# Side chains at the interface: a minibinder for a cyclic nucleotide-binding domain

Our target is a cyclic nucleotide-binding domain-containing protein from Streptomycetaceae.

Target sequence: MSRPGPVPSTGLIGSLPPGHRERLLTLAHEVDHPALTRLFEEGGRADRFWIVRTGTVALDIHLPGRGPAVVETIGAGGLVGWSWLCPPHEWHLGAETRSQVEAWQFDAAEVRAVCAAHPEFGLPLVTLVAETIGRRLRATRTRLLDLYGPQPGAPSP

Starting binder sequence: NNDPDDEGLTPKQQVIKRLKRLIEILKVGFLKVKKYVIVPMSGVGEKIAKKWMKKYPLTDEEYASV

The two are predicted to dock like this:
């Protein structure tokens, strides 16, 4: 069996132990999307997720009357979508490819079931998803502080 | 969107409002992962949770709210 292209050493996939990474990728379907492909919308059902192999995905928020604004970009090895992991399995952001993207796509219910059945596999993976949430929280807070610009006395956390 | 609080906001103010909401969503997401995924999976969930609570300090009330 040969896998198309190299597995990134970065992001969530690069942080998994090699055996866990191999097991995770057995659940994947490889996909290829051109640039400007909408992967999901805010409010949509979070029934699948992706790990980027090549290319860049933008996460965005809807601004009333103005459309989407990019809040973060995700490159090789990065996780696209975490809201699938716990109820109500609903997207809180939108996602759209910024470039052509090759990715591993996963069925969320299948991955949840495998994690529940095999905690030795599931706990390291879910821990890395939680670390991803935490890093995005920190990045979002930094972006918020940057937007306050010249507001003296802005509190630090 | 017809949220009255959005009327009269500048584009920058709209982004600020949405980022504050996203921060709350991310905090809630972290707590939900602990409560609904990690705790049911193993007896080691408490140790992992303590590490995360030090890194992302949230009160017991915030945890219970989800």
């Amino acid at each position: 069996m040969s896998r198309p292209g190299p597995v990134p050493s970065t992001g969530l996939i690069g942080s998994l132990p090699p055996g866990h990474r191999e097991r995770l990728l057995t659940l994947a379907h490889e996909v290829d999307h051109p640039a400007l492909t909408r992967l999901f919308e805010e409010g949509g059902r979070a029934d699948r997720f992706w790990i980027v192999r090549t290319g860049t995905v933008a996460l965005d928020i809807h601004l009333p009357g103005r459309g989407p604004a990019v809040v973060e970009t995700i490159g090789a090895g990065g996780l696209v979508g975490w809201s699938w992991l716990c109820p109500p399995h609903e997207w809180h952001l939108g996602a759209e490819t910024r470039s052509q993207v090759e990715a591993w796509q996963f069925d969320a219910a299948e991955v949840r079931a495998v994690c529940a059945a095999h905690p030795e596999f599931g706990l390291p993976l879910v821990t890395l998803v939680a670390e991803t949430i935490g890093r995005r929280l920190r990045a979002t807070r930094t972006r918020l502080l940057d937007l306050y610009g010249p507001q003296p006395g802005a509190p630090s956390p | 969107n017809n949220d009255p609080d959005d009327e009269g906001l500048t584009p920058k103010q709209q982004v600020i409002k949405r980022l504050k909401r996203l921060i709350e969503i991310l905090k809630v997401g972290f707590l939900k992962v602990k409560k609904y995924v990690i705790v049911p999976m193993s007896g080691v969930g408490e140790k992992i949770a303590k590490k995360w609570m030090k890194k992302y300090p949230l009160t017991d009330e915030e945890y219970a709210s989800v």

Every structure and outcome here is computed rather than measured, with the effect of each substitution inferred from a predicted interface.

## The far end of the first helix

We begin with I38R. In the starting design, our first incumbent, I38 sits on the binder's first helix and rests against the target's L123 and V126. The variant is predicted to bind far worse.

It cannot be placed on the target with confidence, so we have no new contacts to inspect. The likely trouble is that arginine brings a charge to a hydrophobic surface that offers nothing to compensate it.

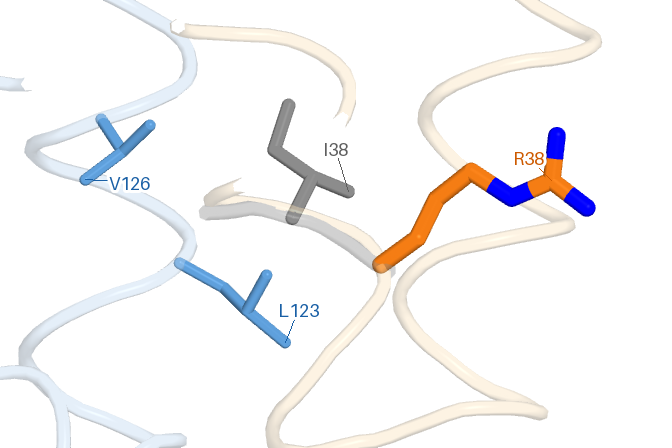
I38R laid onto the earlier design's pose beside target L123 and V126, with the old side chain gray, the new one orange and target residues blue. Throughout, dashed lines are the polar contacts of just the one model drawn; only those that persist from model to model count as bonds in the text.

One turn along the helix, we have M41K. The methionine lies among the target's C115, P119, G122 and L123. This substitution is predicted to impair binding, and we keep the starting design.

K41 finds no stable partner, and the binder's I38 loses target V126, although binder V33 and V37 pick up contacts. Lysine is long and flexible like methionine, but its charged tip probably prefers water to this nonpolar patch.

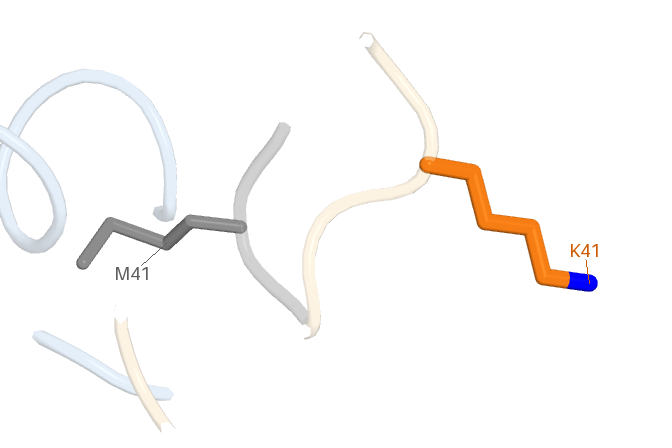
M41K, with the old binder laid onto the new pose and no target residue near enough to draw.

Now consider F30L, nearer the middle of the helix, where phenylalanine touches the target's A130. The variant is a better predicted binder and becomes the incumbent.

L30 keeps A130 and also reaches target I133. Notice that the smaller side chain gains a neighbor. A branched leucine may fit against this target helix more easily than a flat, rigid ring.

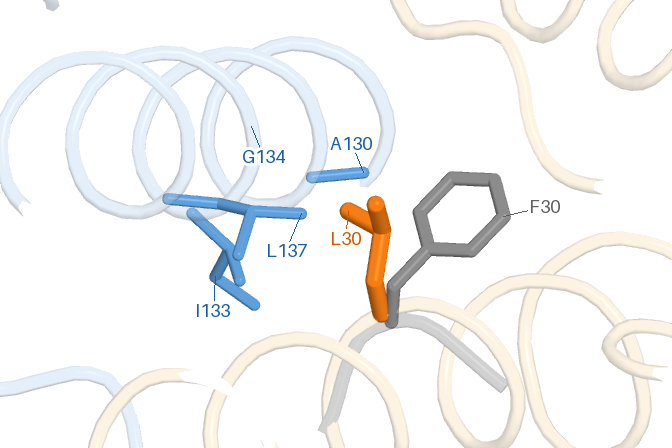
F30L with target A130, I133, G134 and L137.

## The hydrophobic face and its margins

Next comes I23V. The binder's I23 is nestled against target L137, T140, R141 and L144. Predicted binding is about the same, so isoleucine stays.

Valine, shorter by one carbon, lets go of L144 and holds the rest. Apparently this position tolerates a small trim that preserves its hydrophobic, branched character.

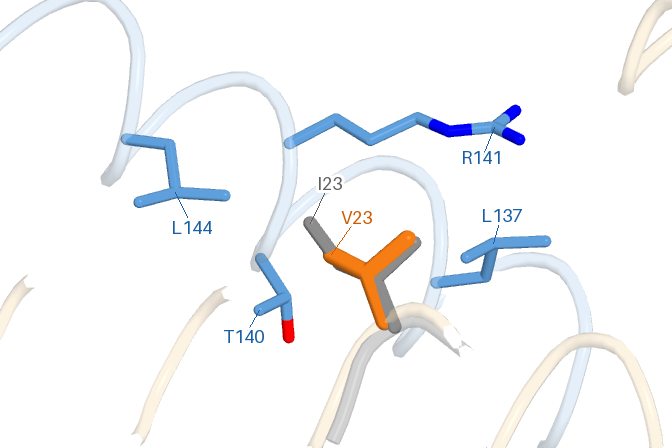
I23V among target L137, T140, R141 and L144.

The next variant pairs V28T on the first helix with V44K on the second. V28 has no consistent contact with the target, and V44 only grazes its L123. The pair is predicted to bind about as well as the incumbent and is not carried forward.

Neither new residue settles against the target. These positions probably face enough solvent to accept polar groups, even a charge.

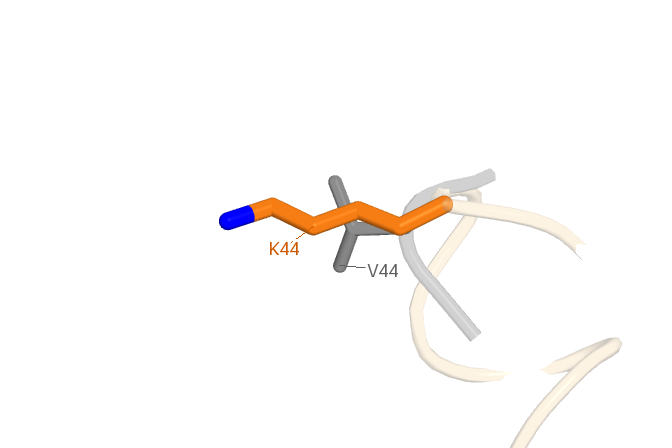
V44K, with the old binder laid onto the new pose and no target residue within drawing range.

We return to the methionine that lies against target C115, P119, G122 and L123, this time with M41N. The result is a much poorer predicted binder.

N41 makes no lasting contact. Elsewhere, binder V33 trades target C86 for A130, binder I38 loses V126, and the backbone of binder P57 gains a hydrogen bond to target R141. Asparagine is both short and polar, so it plausibly lacks the reach as well as the chemistry for this patch.

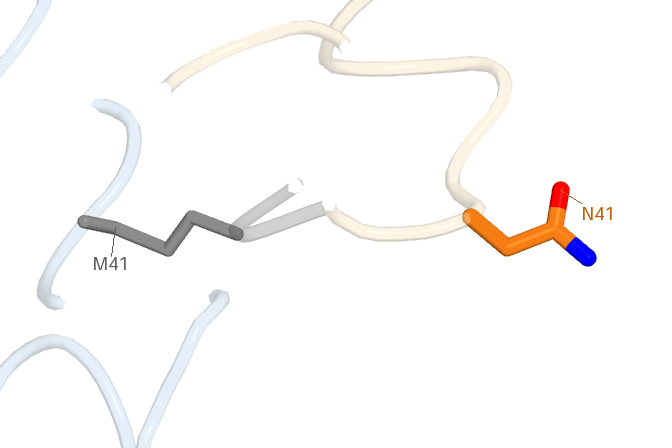
M41N, with the old binder laid onto the new pose and no target residue close enough to show.

## Both ends of the first helix

Near the beginning of the helix, take Q14Y. The glutamine just brushes a target loop at L63, P64 and R66. Predicted binding hardly moves, and the incumbent stands.

The tyrosine does settle onto target P64, as aromatic rings often do with proline. A contact at the rim, though, may bury too little surface to matter.

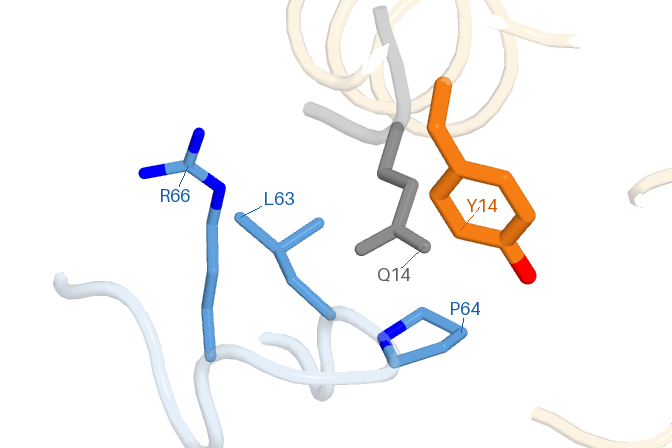
Q14Y beside target L63, P64 and R66.

A turn further in is R18W. In the incumbent, this arginine leans on the target's I61. The variant is predicted to bind neither better nor worse, so we retain R18.

Tryptophan lies against target L63 and A69, and its surroundings rearrange. Binder R21 gains a salt bridge to target E42, while binder L22 and I25 reach V71 and L93. Meanwhile, binder P11, V15 and K20 lose their respective contacts with target R66, L63 and Y148. The gains and losses may simply cancel.

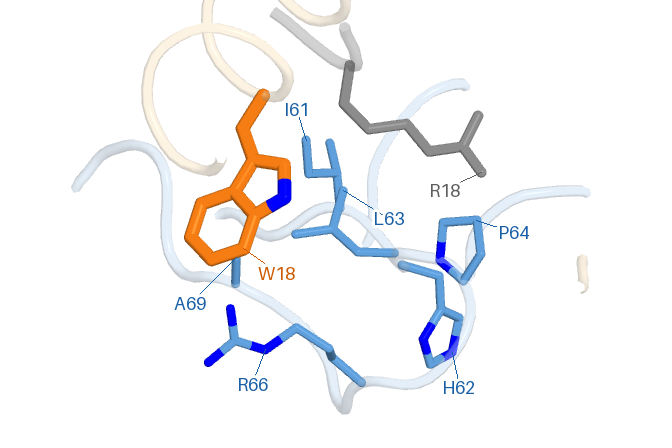
R18W with target I61, H62, L63, P64, R66 and A69.

Back at the other end, M41H replaces the methionine that touches target C115, P119, G122 and L123. It is predicted to impair binding severely.

Histidine still meets P119 and L123, but it misses C115 and G122, and binder V33 comes off target C86. Merely touching this patch is evidently not enough. Lysine, asparagine and histidine all bring polar groups, and together they suggest that the site favors a pliable, nonpolar side chain.

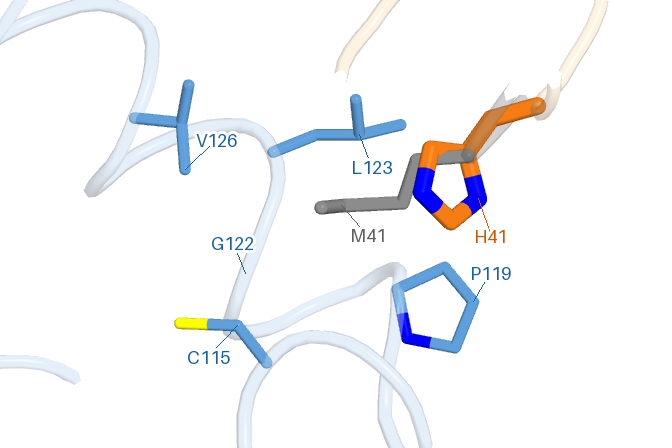
M41H with target C115, P119, G122, L123 and V126.

Now we combine V15E and W52I. V15, early in the first helix, contacts target L63 and L147, while W52, on the second helix, contacts target A130 and E131. This variant is predicted to bind better, and both substitutions enter the incumbent.

E15 keeps L147 and forms a salt bridge with target R143, and I52 retains only A130. Binder R21 also engages target E42 and I61, and binder L22 reaches V71, while binder P11, K20 and V33 give up contacts.

Glutamate is an attractive explanation, since its carbon stem can lie against leucine while its carboxylate meets arginine. But neither substitution is tested alone, so the credit belongs to the pair.

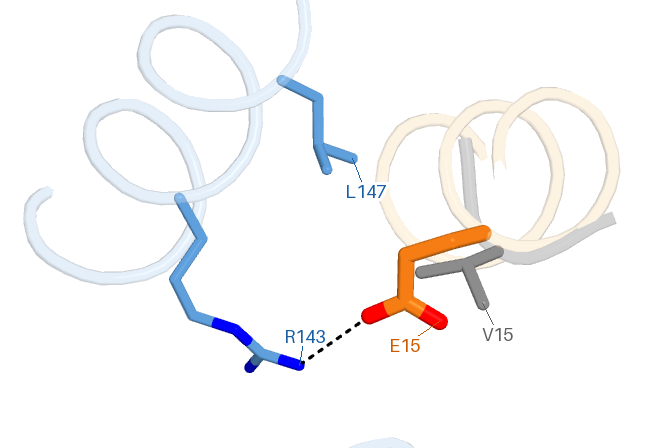
V15E beside target R143 and L147, with the old binder laid onto the new pose.

## The center of the interface and the binder's tail

Our next pair is I23E with V37R. Binder I23 sits against target L137, T140, R141 and L144, and binder V37 against target L85, C86 and V126. Together they make a poorer predicted binder, which we set aside.

E23 forms a salt bridge with R141 but loses T140, and R37 keeps only L85. Binder I16 and M41 also lose some packing. A new salt bridge therefore guarantees nothing. The cost of putting charges on the hydrophobic face probably outweighs it, though we cannot divide that cost between the substitutions.

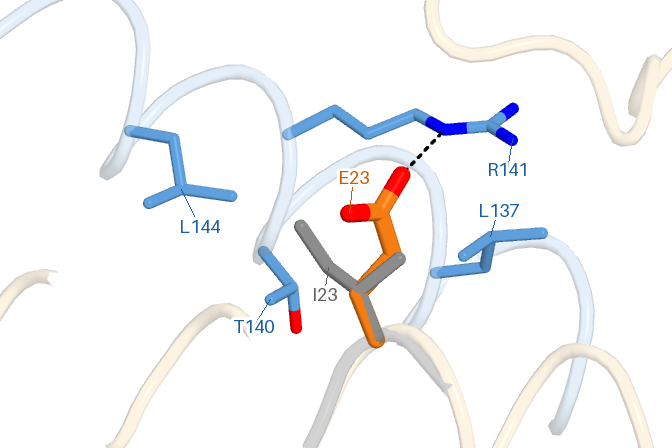
I23E among target L137, T140, R141 and L144.

L58V takes us to the loop after the binder's second helix, where the backbone of L58 hydrogen-bonds to target R141. Predicted binding is essentially unchanged, and leucine remains.

V58 makes the same bond, which is reasonable for an interaction that does not use the side chain. Further away, binder M41 gains target P119 and binder K32 loses its hydrogen bond to target H92.

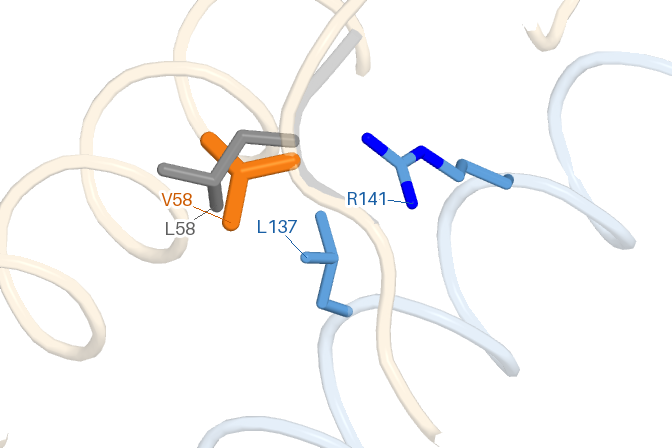
L58V near target L137 and R141.

In the middle of the first helix, we try L26F. The leucine contacts target I133, R136 and L137. The variant comes out level with the incumbent in predicted binding and is not adopted.

The ring keeps those neighbors and extends to target W82 and L93. There seems to be room for a larger hydrophobic side chain here, but filling it brings no evident advantage.

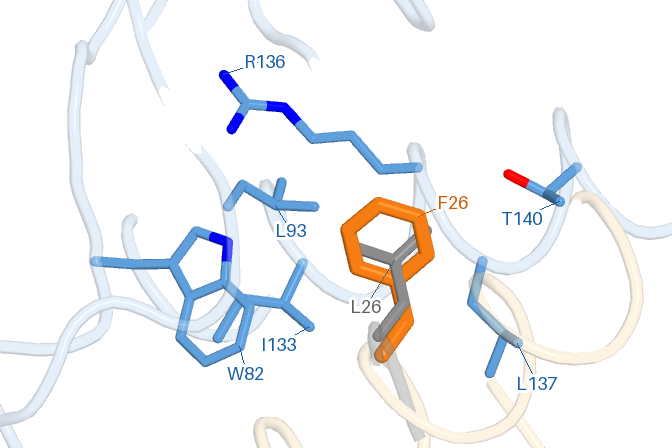
L26F with target W82, L93, I133, R136, L137 and T140.

What about I23M together with L26Q? Both original residues touch target L137, with I23 also on T140, R141 and L144, and L26 also on I133 and R136. The combination is predicted to bind worse, so the incumbent holds.

M23 loses T140. Q26 hydrogen-bonds to that threonine but leaves I133, and binder I25 slips off target L93. Since phenylalanine is tolerated at position 26, a polar amide in these hydrophobic surroundings is a reasonable suspect. The methionine may contribute too, and this variant cannot separate them.

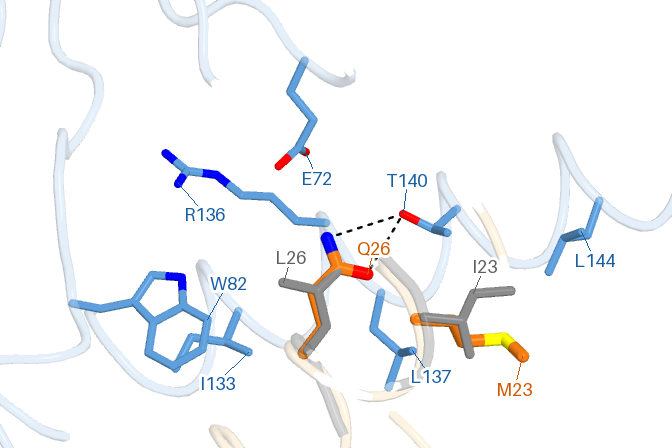
L26Q and I23M with target residues including W82, I133, R136, L137, T140 and L144.

## Along the edge of the interface

Consider Y36M, late in the first helix, where the tyrosine makes only glancing contact with target P87. The variant is predicted to bind much worse.

M36 skims target L85, C86 and V126. Binder V33 gains C86, but binder V37, I38 and M41 lose target L85, V126 and G122, respectively. The tyrosine's own contact does not explain so large an effect. Perhaps its ring helps hold this end of the binder in position for its neighbors.

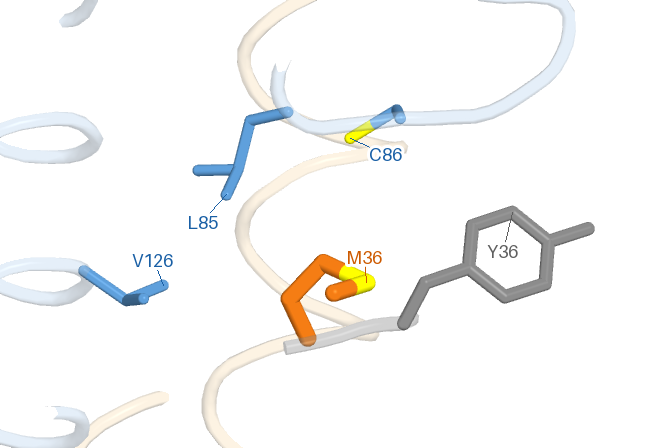
Y36M near target L85, C86 and V126, with the old binder laid onto the new pose.

Close by is K34L, at a lysine with no persistent target contact. This substitution is predicted to improve binding, and we carry it forward.

L34 itself only brushes target A130. Elsewhere, binder K55 forms a salt bridge with target E131, and binder Y56 hydrogen-bonds to the same glutamate, while binder K27, K32 and V33 lose contacts. The benefit may be indirect, with a nonpolar residue here letting the end of the second helix settle differently against the target.

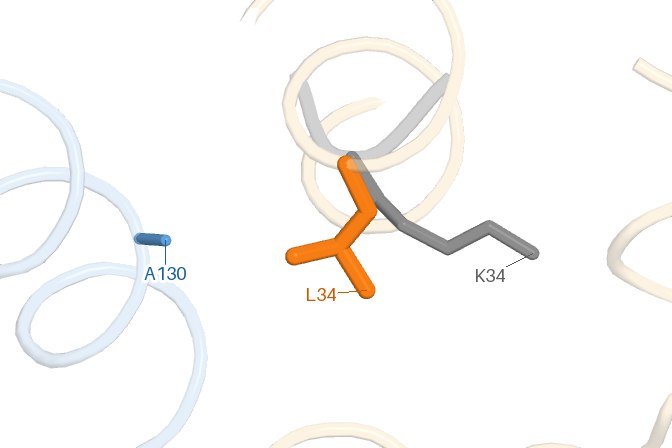
K34L beside target A130.

## The interface as a whole

That variant is the best of the series. It carries V15E, F30L, K34L and W52I, and it is predicted to bind far better than the starting design, with a confidently modelled interface.

Final binder sequence: NNDPDDEGLTPKQQEIKRLKRLIEILKVGLLKVLKYVIVPMSGVGEKIAKKIMKKYPLTDEEYASV

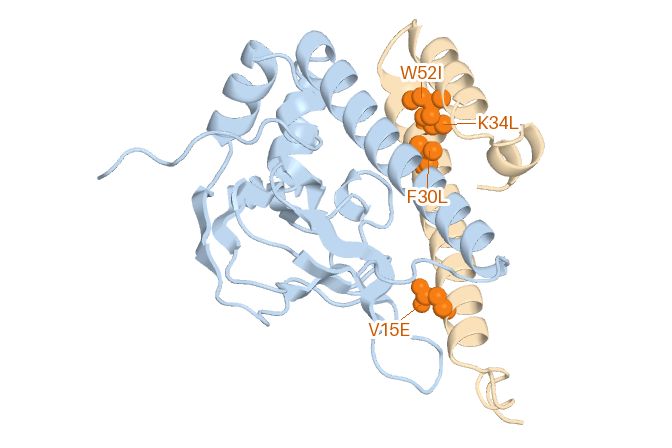
The final complex, with the target pale blue, the binder pale orange and side chains that differ from the start as orange spheres.

So what does this target want? The predictions favor a long helix with a continuous hydrophobic face. Binder I16, L19, I23, L26 and L30 follow the target helix from Y148 back to A130, while binder L22 and I25 cover the region around target W82 and L93. Leucine is preferred to phenylalanine at position 30. Position 26 accepts either, and position 23 accepts isoleucine or valine.

At the far end, the predictions favor nonpolar V37, I38 and M41 against the target's L85, G122, L123 and V126, with tyrosine retained at binder position 36 and leucine over lysine at 34. Around this core they favor complementary charges: binder E15, introduced together with I52, meets target R143, binder R21 meets E42, and binder K55 meets E131.

They argue against arginine at 38, polar residues at 41, and the paired polar substitutions tried across 23, 26 and 37, even where a new salt bridge or hydrogen bond appears. For better predicted binding, keep the central face nonpolar, pair charges at its rim, and do not assume that a residue with little direct contact is free to change.